The starting design is a nanobody that lies against a helical face of its target, 5-carboxymethyl-2-hydroxymuconate isomerase from Rhodobacterales. All structures and binding effects described here come from computation, and none has been measured in a laboratory.

Starting nanobody: QVQLVESGGGLVQVGGSLRLSCVVSGSTFNLLVIGWYRQAPGKRREMVADILGESLTYYAGSVKGRFTISRDNAKKTSYLQMNNVKPEDTGVYYCRLLTSGTYWGQGTQVTVSS

Target: MPHADLKYSPDLSFDPQAMFTAIEQTILAHDSGSGDCKCRSYPAEASNHTHLLIEISMLTKPHRDEAFTRTLRDAIAAAVKHHLTQSCYISLAITYSDAMYLTDRHDVG

Computed backbone of the complex, before any changes:
Amino acid sequence: MPHADLKYSPDLSFDPQAMFTAIEQTILAHDSGSGDCKCRSYPAEASNHTHLLIEISMLTKPHRDEAFTRTLRDAIAAAVKHHLTQSCYISLAITYSDAMYLTDRHDVG
Amino acid sequence: QVQLVESGGGLVQVGGSLRLSCVVSGSTFNLLVIGWYRQAPGKRREMVADILGESLTYYAGSVKGRFTISRDNAKKTSYLQMNNVKPEDTGVYYCRLLTSGTYWGQGTQVTVSS
Repeated sequence: MPHADLKYSPDLSFDPQAMFTAIEQTILAHDSGSGDCKCRSYPAEASNHTHLLIEISMLTKPHRDEAFTRTLRDAIAAAVKHHLTQSCYISLAITYSDAMYLTDRHDVG
Repeated sequence: QVQLVESGGGLVQVGGSLRLSCVVSGSTFNLLVIGWYRQAPGKRREMVADILGESLTYYAGSVKGRFTISRDNAKKTSYLQMNNVKPEDTGVYYCRLLTSGTYWGQGTQVTVSS
């Protein structure tokens, strides 16, 4: 149910599958009930500075308080930095979805 | 109060092995980034290894294949197994914990003799 969007300047190069795995595994290690994290990367068509913005959305739950969020934020940032070989700005945001958010699985089969 | 205590440092011959331990107290040992850093004389502190969650590990290129980081959650302990040590591995080794802040141990000296 978590999603991660990686928006970055086009001069950054990283292995996106390794990055996605690191983010998903870090979330699951912190909260085993979170389910799979769907990750995407978006190179900017135009940008200034060298940067990576990571936006993570998760469901609101009572155990996902400030301490939980700070620990997760810092752990994801640490994991992500291991996959970056260029100096860059990094911004990381975690937001929580409300009751109007739909998650569902579409099976064809 | 979070406290980190390293142990296991000492003198080791080139090509030998040493295991460092870092015991964490005063904190919940669940989702934690635990790492090992080192500082050689006259150099800046550098990352050696990190472990995130159960099995996600990262190593500095200079130690990859020779060092192994692990953790034992029941004992609230991280280990750094150092194999085939080289003179450039000499330095003070620090345990680092990242959990709502950054915490460091006091360090343990490793000296590799030829």

Residues are numbered sequentially along each chain, without an antibody scheme. The binder's CDR2 supplies much of the contact: D50 packs against and hydrogen-bonds to target H82, while Y58 packs against target H82 and H83 and hydrogen-bonds to the latter. Binder L52 rests on target A79, and binder L56 on target A22. Elsewhere, framework M47 meets target H82, V33 in CDR1 meets target A75, and L98 in CDR3 meets target D74.

Each trial edits the binder and is compared with the baseline, the best design so far.

Is predicted binding worse or better with L98N? Much worse. L98 packs against target D74, and with asparagine there the binder has no reliable pose. A polar amide is probably a poor substitute for leucine's nonpolar bulk. The starting design remains the baseline.

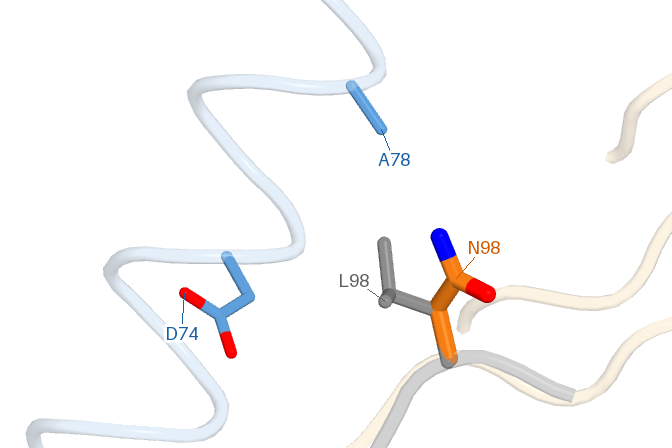
L98N laid onto the baseline's pose near target D74 and A78, with the old side chain gray, the new one orange and target residues blue. Here and below, any dashes link polar atoms that lie close in one sampled model; the text counts only contacts that most of the models share.

Gain, loss or no change in predicted binding from L52D/Y58L? A large loss, so neither edit is kept. Aspartate brings a charge to where L52 covers the methyl group of target A79, and leucine cannot make Y58's hydrogen bond to target H83. Either could explain why no convincing pose emerges.

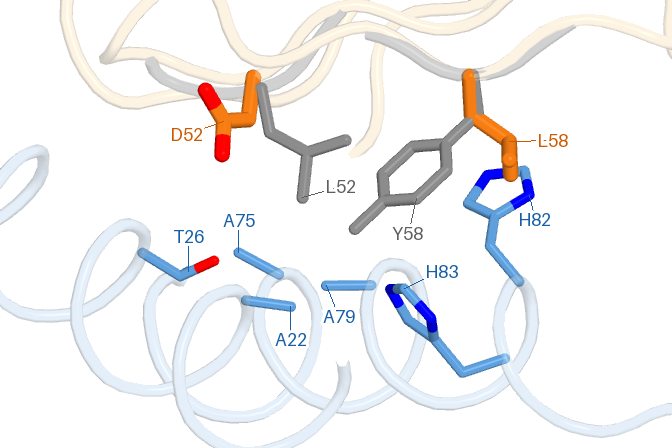
L52D/Y58L laid onto the baseline's pose, with target A79, H82 and H83.

Is computed binding increased, decreased or unchanged by Y58F? Sharply decreased, and the edit is dropped. Phenylalanine retains the ring that packs against target H82 and H83, yet the pose becomes uncertain. Only the hydroxyl is missing, which suggests that the hydrogen bond to target H83 matters.

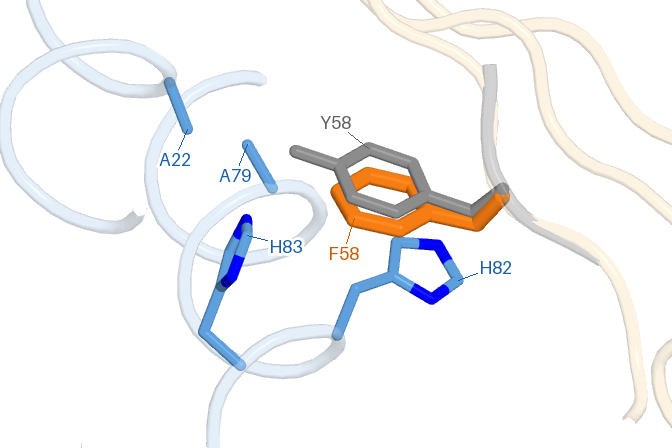
Y58F laid onto the baseline's pose beside target H82 and H83.

What does L31V/D50S do to predicted target engagement? It probably makes it much weaker, and the baseline stands. L31 in CDR1 has no steady contact, whereas D50 hydrogen-bonds to target H82. Serine is shorter and uncharged, making D50S the likelier reason that the binder fails to settle, though the edits are not separated.

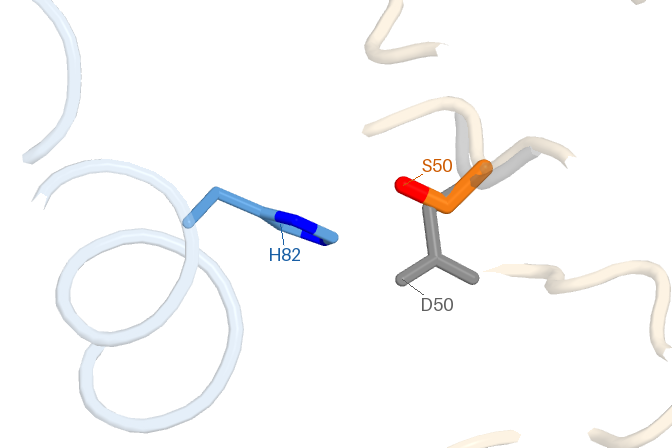
D50S laid onto the baseline's pose beside target H82.

Is modelled complex formation favoured or disfavoured by L31G? Favoured, and this becomes the baseline. Where leucine makes no lasting contact, glycine brushes target A29 and H30, and S100 in the binder's CDR3 now packs against target A67. Removing the side chain may let CDR1 bend or approach more closely, helping the neighbouring loop to seat.

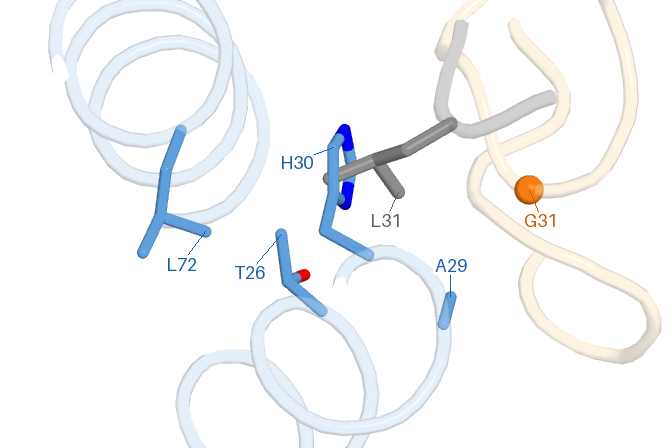
L31G with target T26, A29, H30 and L72.

How does G31A/L32I alter the predicted interaction? It is greatly diminished, and both edits are discarded. In the baseline, G31 grazes target A29 and H30, and L32 grazes target H30 and T71. The variant has no dependable pose. An added methyl and a branch next to the backbone could each restrict the shape of CDR1.

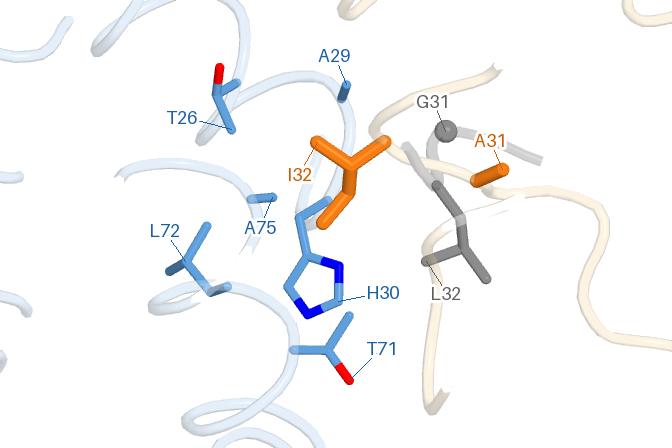
G31A/L32I with target A29, H30 and T71.

Is binding expected to be worse or better with L52D/S100R? Far worse, so the baseline holds. L52 covers target A79, while S100 packs against target A67 and hydrogen-bonds through its backbone to target T71. Both edits put charges against small nonpolar surfaces, and arginine adds considerable bulk. Either may account for the lack of a settled pose.

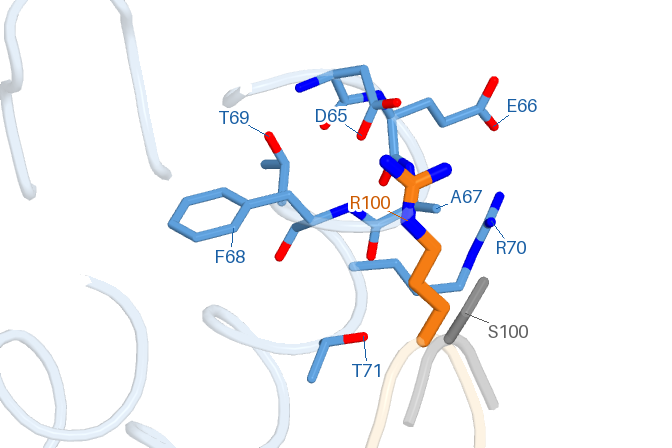
S100R laid onto the baseline's pose near target A67, R70 and T71.

Does the prediction show gain, loss or no change from G31L/V33I? A heavy loss, and the pair is set aside. Restoring leucine undoes the earlier improvement beside target A29 and H30, while isoleucine enlarges the side chain resting on target A75. No trustworthy pose results, perhaps because CDR1 is crowded.

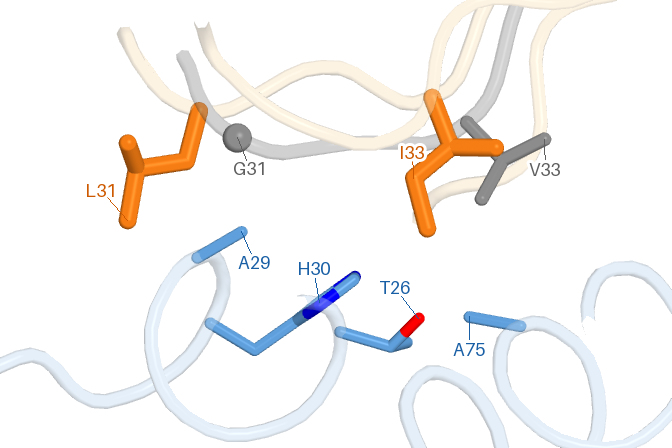
G31L/V33I with target A29, H30 and A75.

Is predicted binding increased, decreased or unchanged by G31A/T99A? Greatly decreased, leaving the baseline in place. Binder A31 loses glycine's light touch on target A29 and H30, and S100 stops packing against target A67. However, binder A99 forms a backbone hydrogen bond to target T71, which T99 only grazes, and L32 packs against target A29, H30 and T71. With gains alongside losses, the contacts do not explain so large a drop.

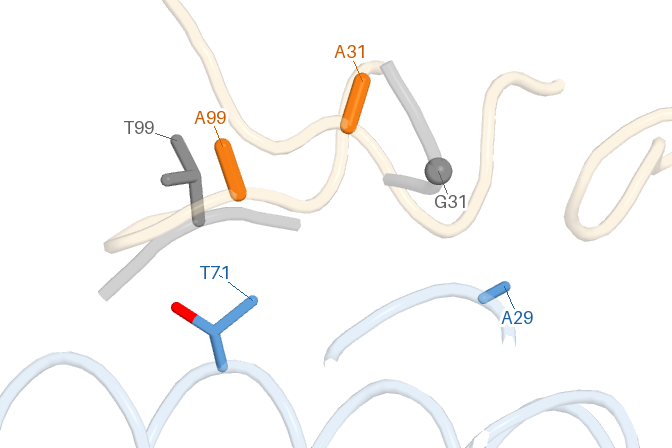
G31A/T99A with target A29 and T71.

What is the expected consequence of Y58G/S100N for target engagement? Probably far weaker engagement, and neither edit carries forward. Glycine removes both the ring and the hydroxyl that address target H82 and H83, while asparagine enlarges the residue beside target A67 and T71. The pose is unresolved. Given the Y58F result, losing tyrosine may be explanation enough.

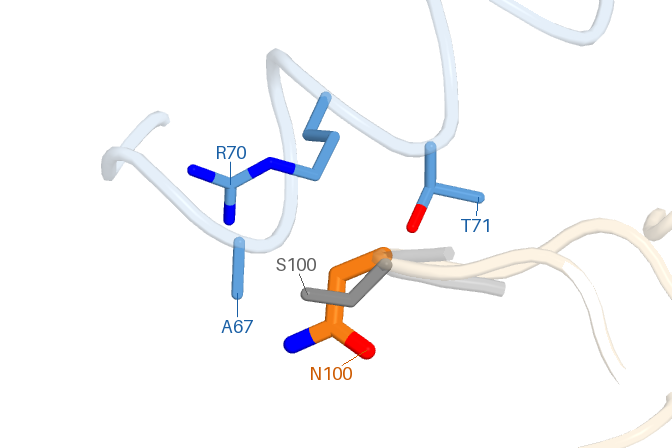
S100N laid onto the baseline's pose near target A67, R70 and T71.

Is modelled complex formation favoured or disfavoured by V33I alone? Strongly disfavoured, so valine stays. Isoleucine retains the packing on target A75 and also reaches target A79, but binder S100 loses both its packing on target A67 and its backbone hydrogen bond to target T71. The extra carbon may shift the binder enough to unseat CDR3, so a local gain can carry a distant cost.

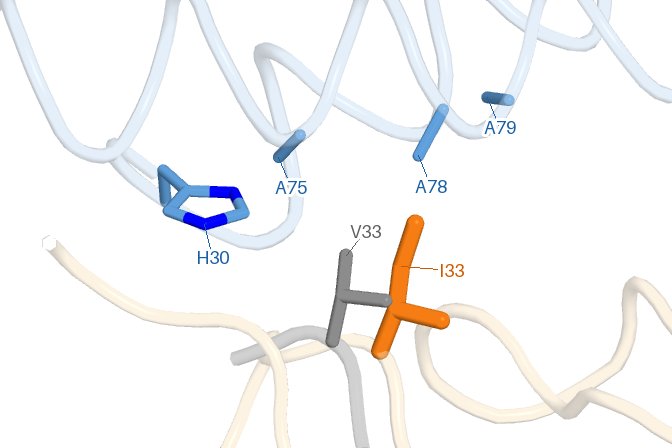
V33I with target H30, A75, A78 and A79.

How does D50T/T99Y change the computed interaction? It is severely diminished, and the baseline is retained. Threonine replaces the carboxylate that hydrogen-bonds to target H82, and tyrosine adds a large ring where T99 just touches target T71. With no reliable pose, a lost bond and crowding both remain possible causes.

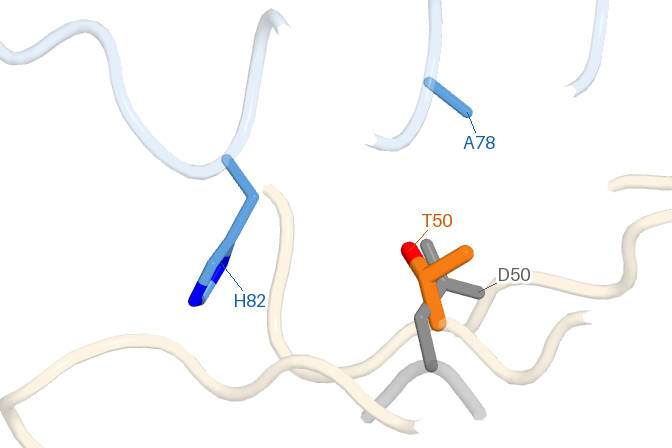
D50T with target A78 and H82.

Is predicted binding worse or better with L52F/S55N? Better, and both edits join the baseline. Leucine packs against target A79, whereas phenylalanine spreads across target A78, A79 and H82. Also in CDR2, N55 lightly touches target Q25, where serine has no steady contact. A flat ring plausibly suits the shallow surface formed by alanines, but the benefit cannot be assigned to one edit.

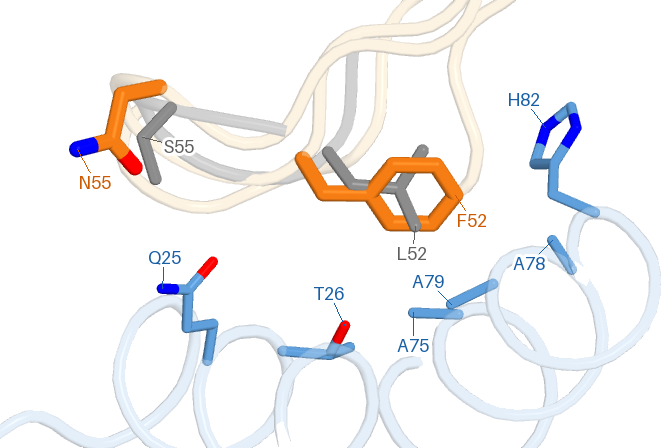
L52F/S55N with target Q25, A78, A79 and H82.

Gain, loss or no change in computed binding from L32N/Y58S? A large loss, and the pair is rejected. Asparagine puts a polar group where L32 grazes target H30 and T71. Serine offers a hydroxyl, but it has no ring to pack against target H82 and H83 and probably lacks the reach for tyrosine's hydrogen bond. The binder finds no clear placement.

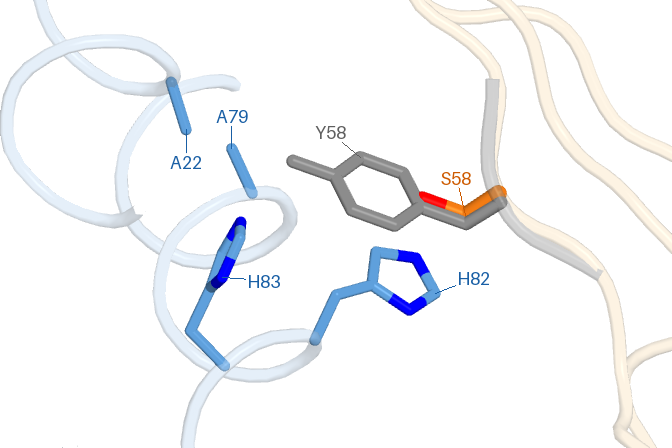
Y58S laid onto the baseline's pose beside target H82 and H83.

Is binding predicted to be increased, decreased or unchanged by L98I/S100A? Increased, giving a new baseline. Going into this trial, L98 only skims target T71, D74, A75 and A78, and S100 holds just its backbone hydrogen bond to target T71. I98 packs against target D74 and A75, while binder A100 keeps that bond and packs against target A67. The altered branching and the small nonpolar methyl may both help CDR3 fit, though neither is tested alone.

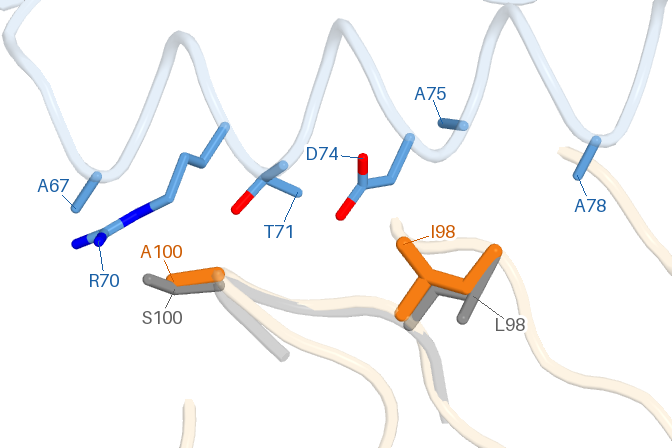
L98I/S100A with target A67, T71, D74 and A75.

What does D50S/G53E mean for predicted target engagement? Probably much weaker engagement, so the baseline is unchanged. Serine gives up aspartate's charge and reach toward target H82, and glutamate adds a long charged side chain where G53 brushes target A29. No dependable pose is found. Every variant lacking D50 fares badly, but each also carries another edit.

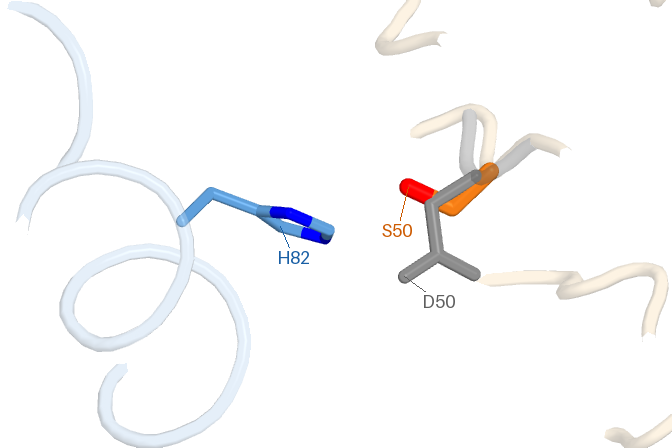
D50S laid onto the baseline's pose beside target H82.

The best design overall carries L31G/L52F/S55N/L98I/S100A. It is predicted to bind far better than the start, and its interface is modelled with confidence.

Final nanobody: QVQLVESGGGLVQVGGSLRLSCVVSGSTFNGLVIGWYRQAPGKRREMVADIFGENLTYYAGSVKGRFTISRDNAKKTSYLQMNNVKPEDTGVYYCRLITAGTYWGQGTQVTVSS

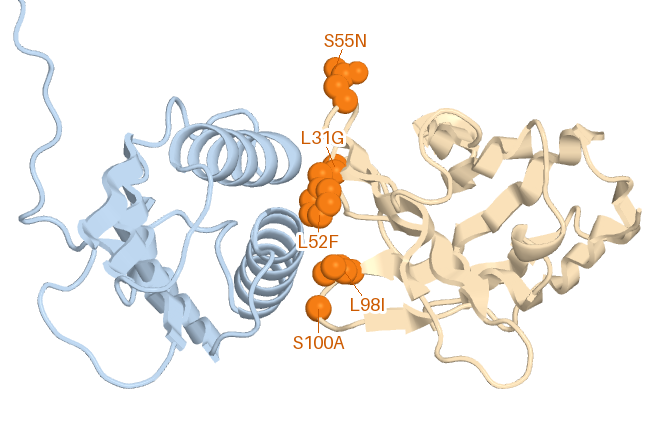
The whole final complex, with the target pale blue, the binder pale orange and the side chains that differ from the start as orange spheres.

Against this target, the predictions favour a binder that pairs hydrogen bonds to the histidines with close nonpolar packing along the alanine-rich helix. Target H82 and H83 are held by binder D50 and Y58, with M47 packing alongside. The case for tyrosine at 58 is the firmest, since removing its hydroxyl alone is costly. The case for aspartate at 50 rests on paired edits.

For the packing, the predictions favour valine at binder position 33 against target A75 and, as parts of paired edits, phenylalanine at 52 over target A78, A79 and H82, isoleucine at 98 against target D74 and A75, and alanine at 100 against target A67. The backbone at 100 should stay within bonding reach of target T71. Binder L56 covers target A22 but is never varied, and N55 makes only slight contact. Glycine is the preferred residue at 31.

The predictions argue against extra bulk at binder position 33, a polar amide at 98 and any of the tested replacements for Y58. Less certainly, they also discourage charge at 52 or 53 and larger polar side chains at 100. An added contact is worth little if the rest of the binder slips out of place.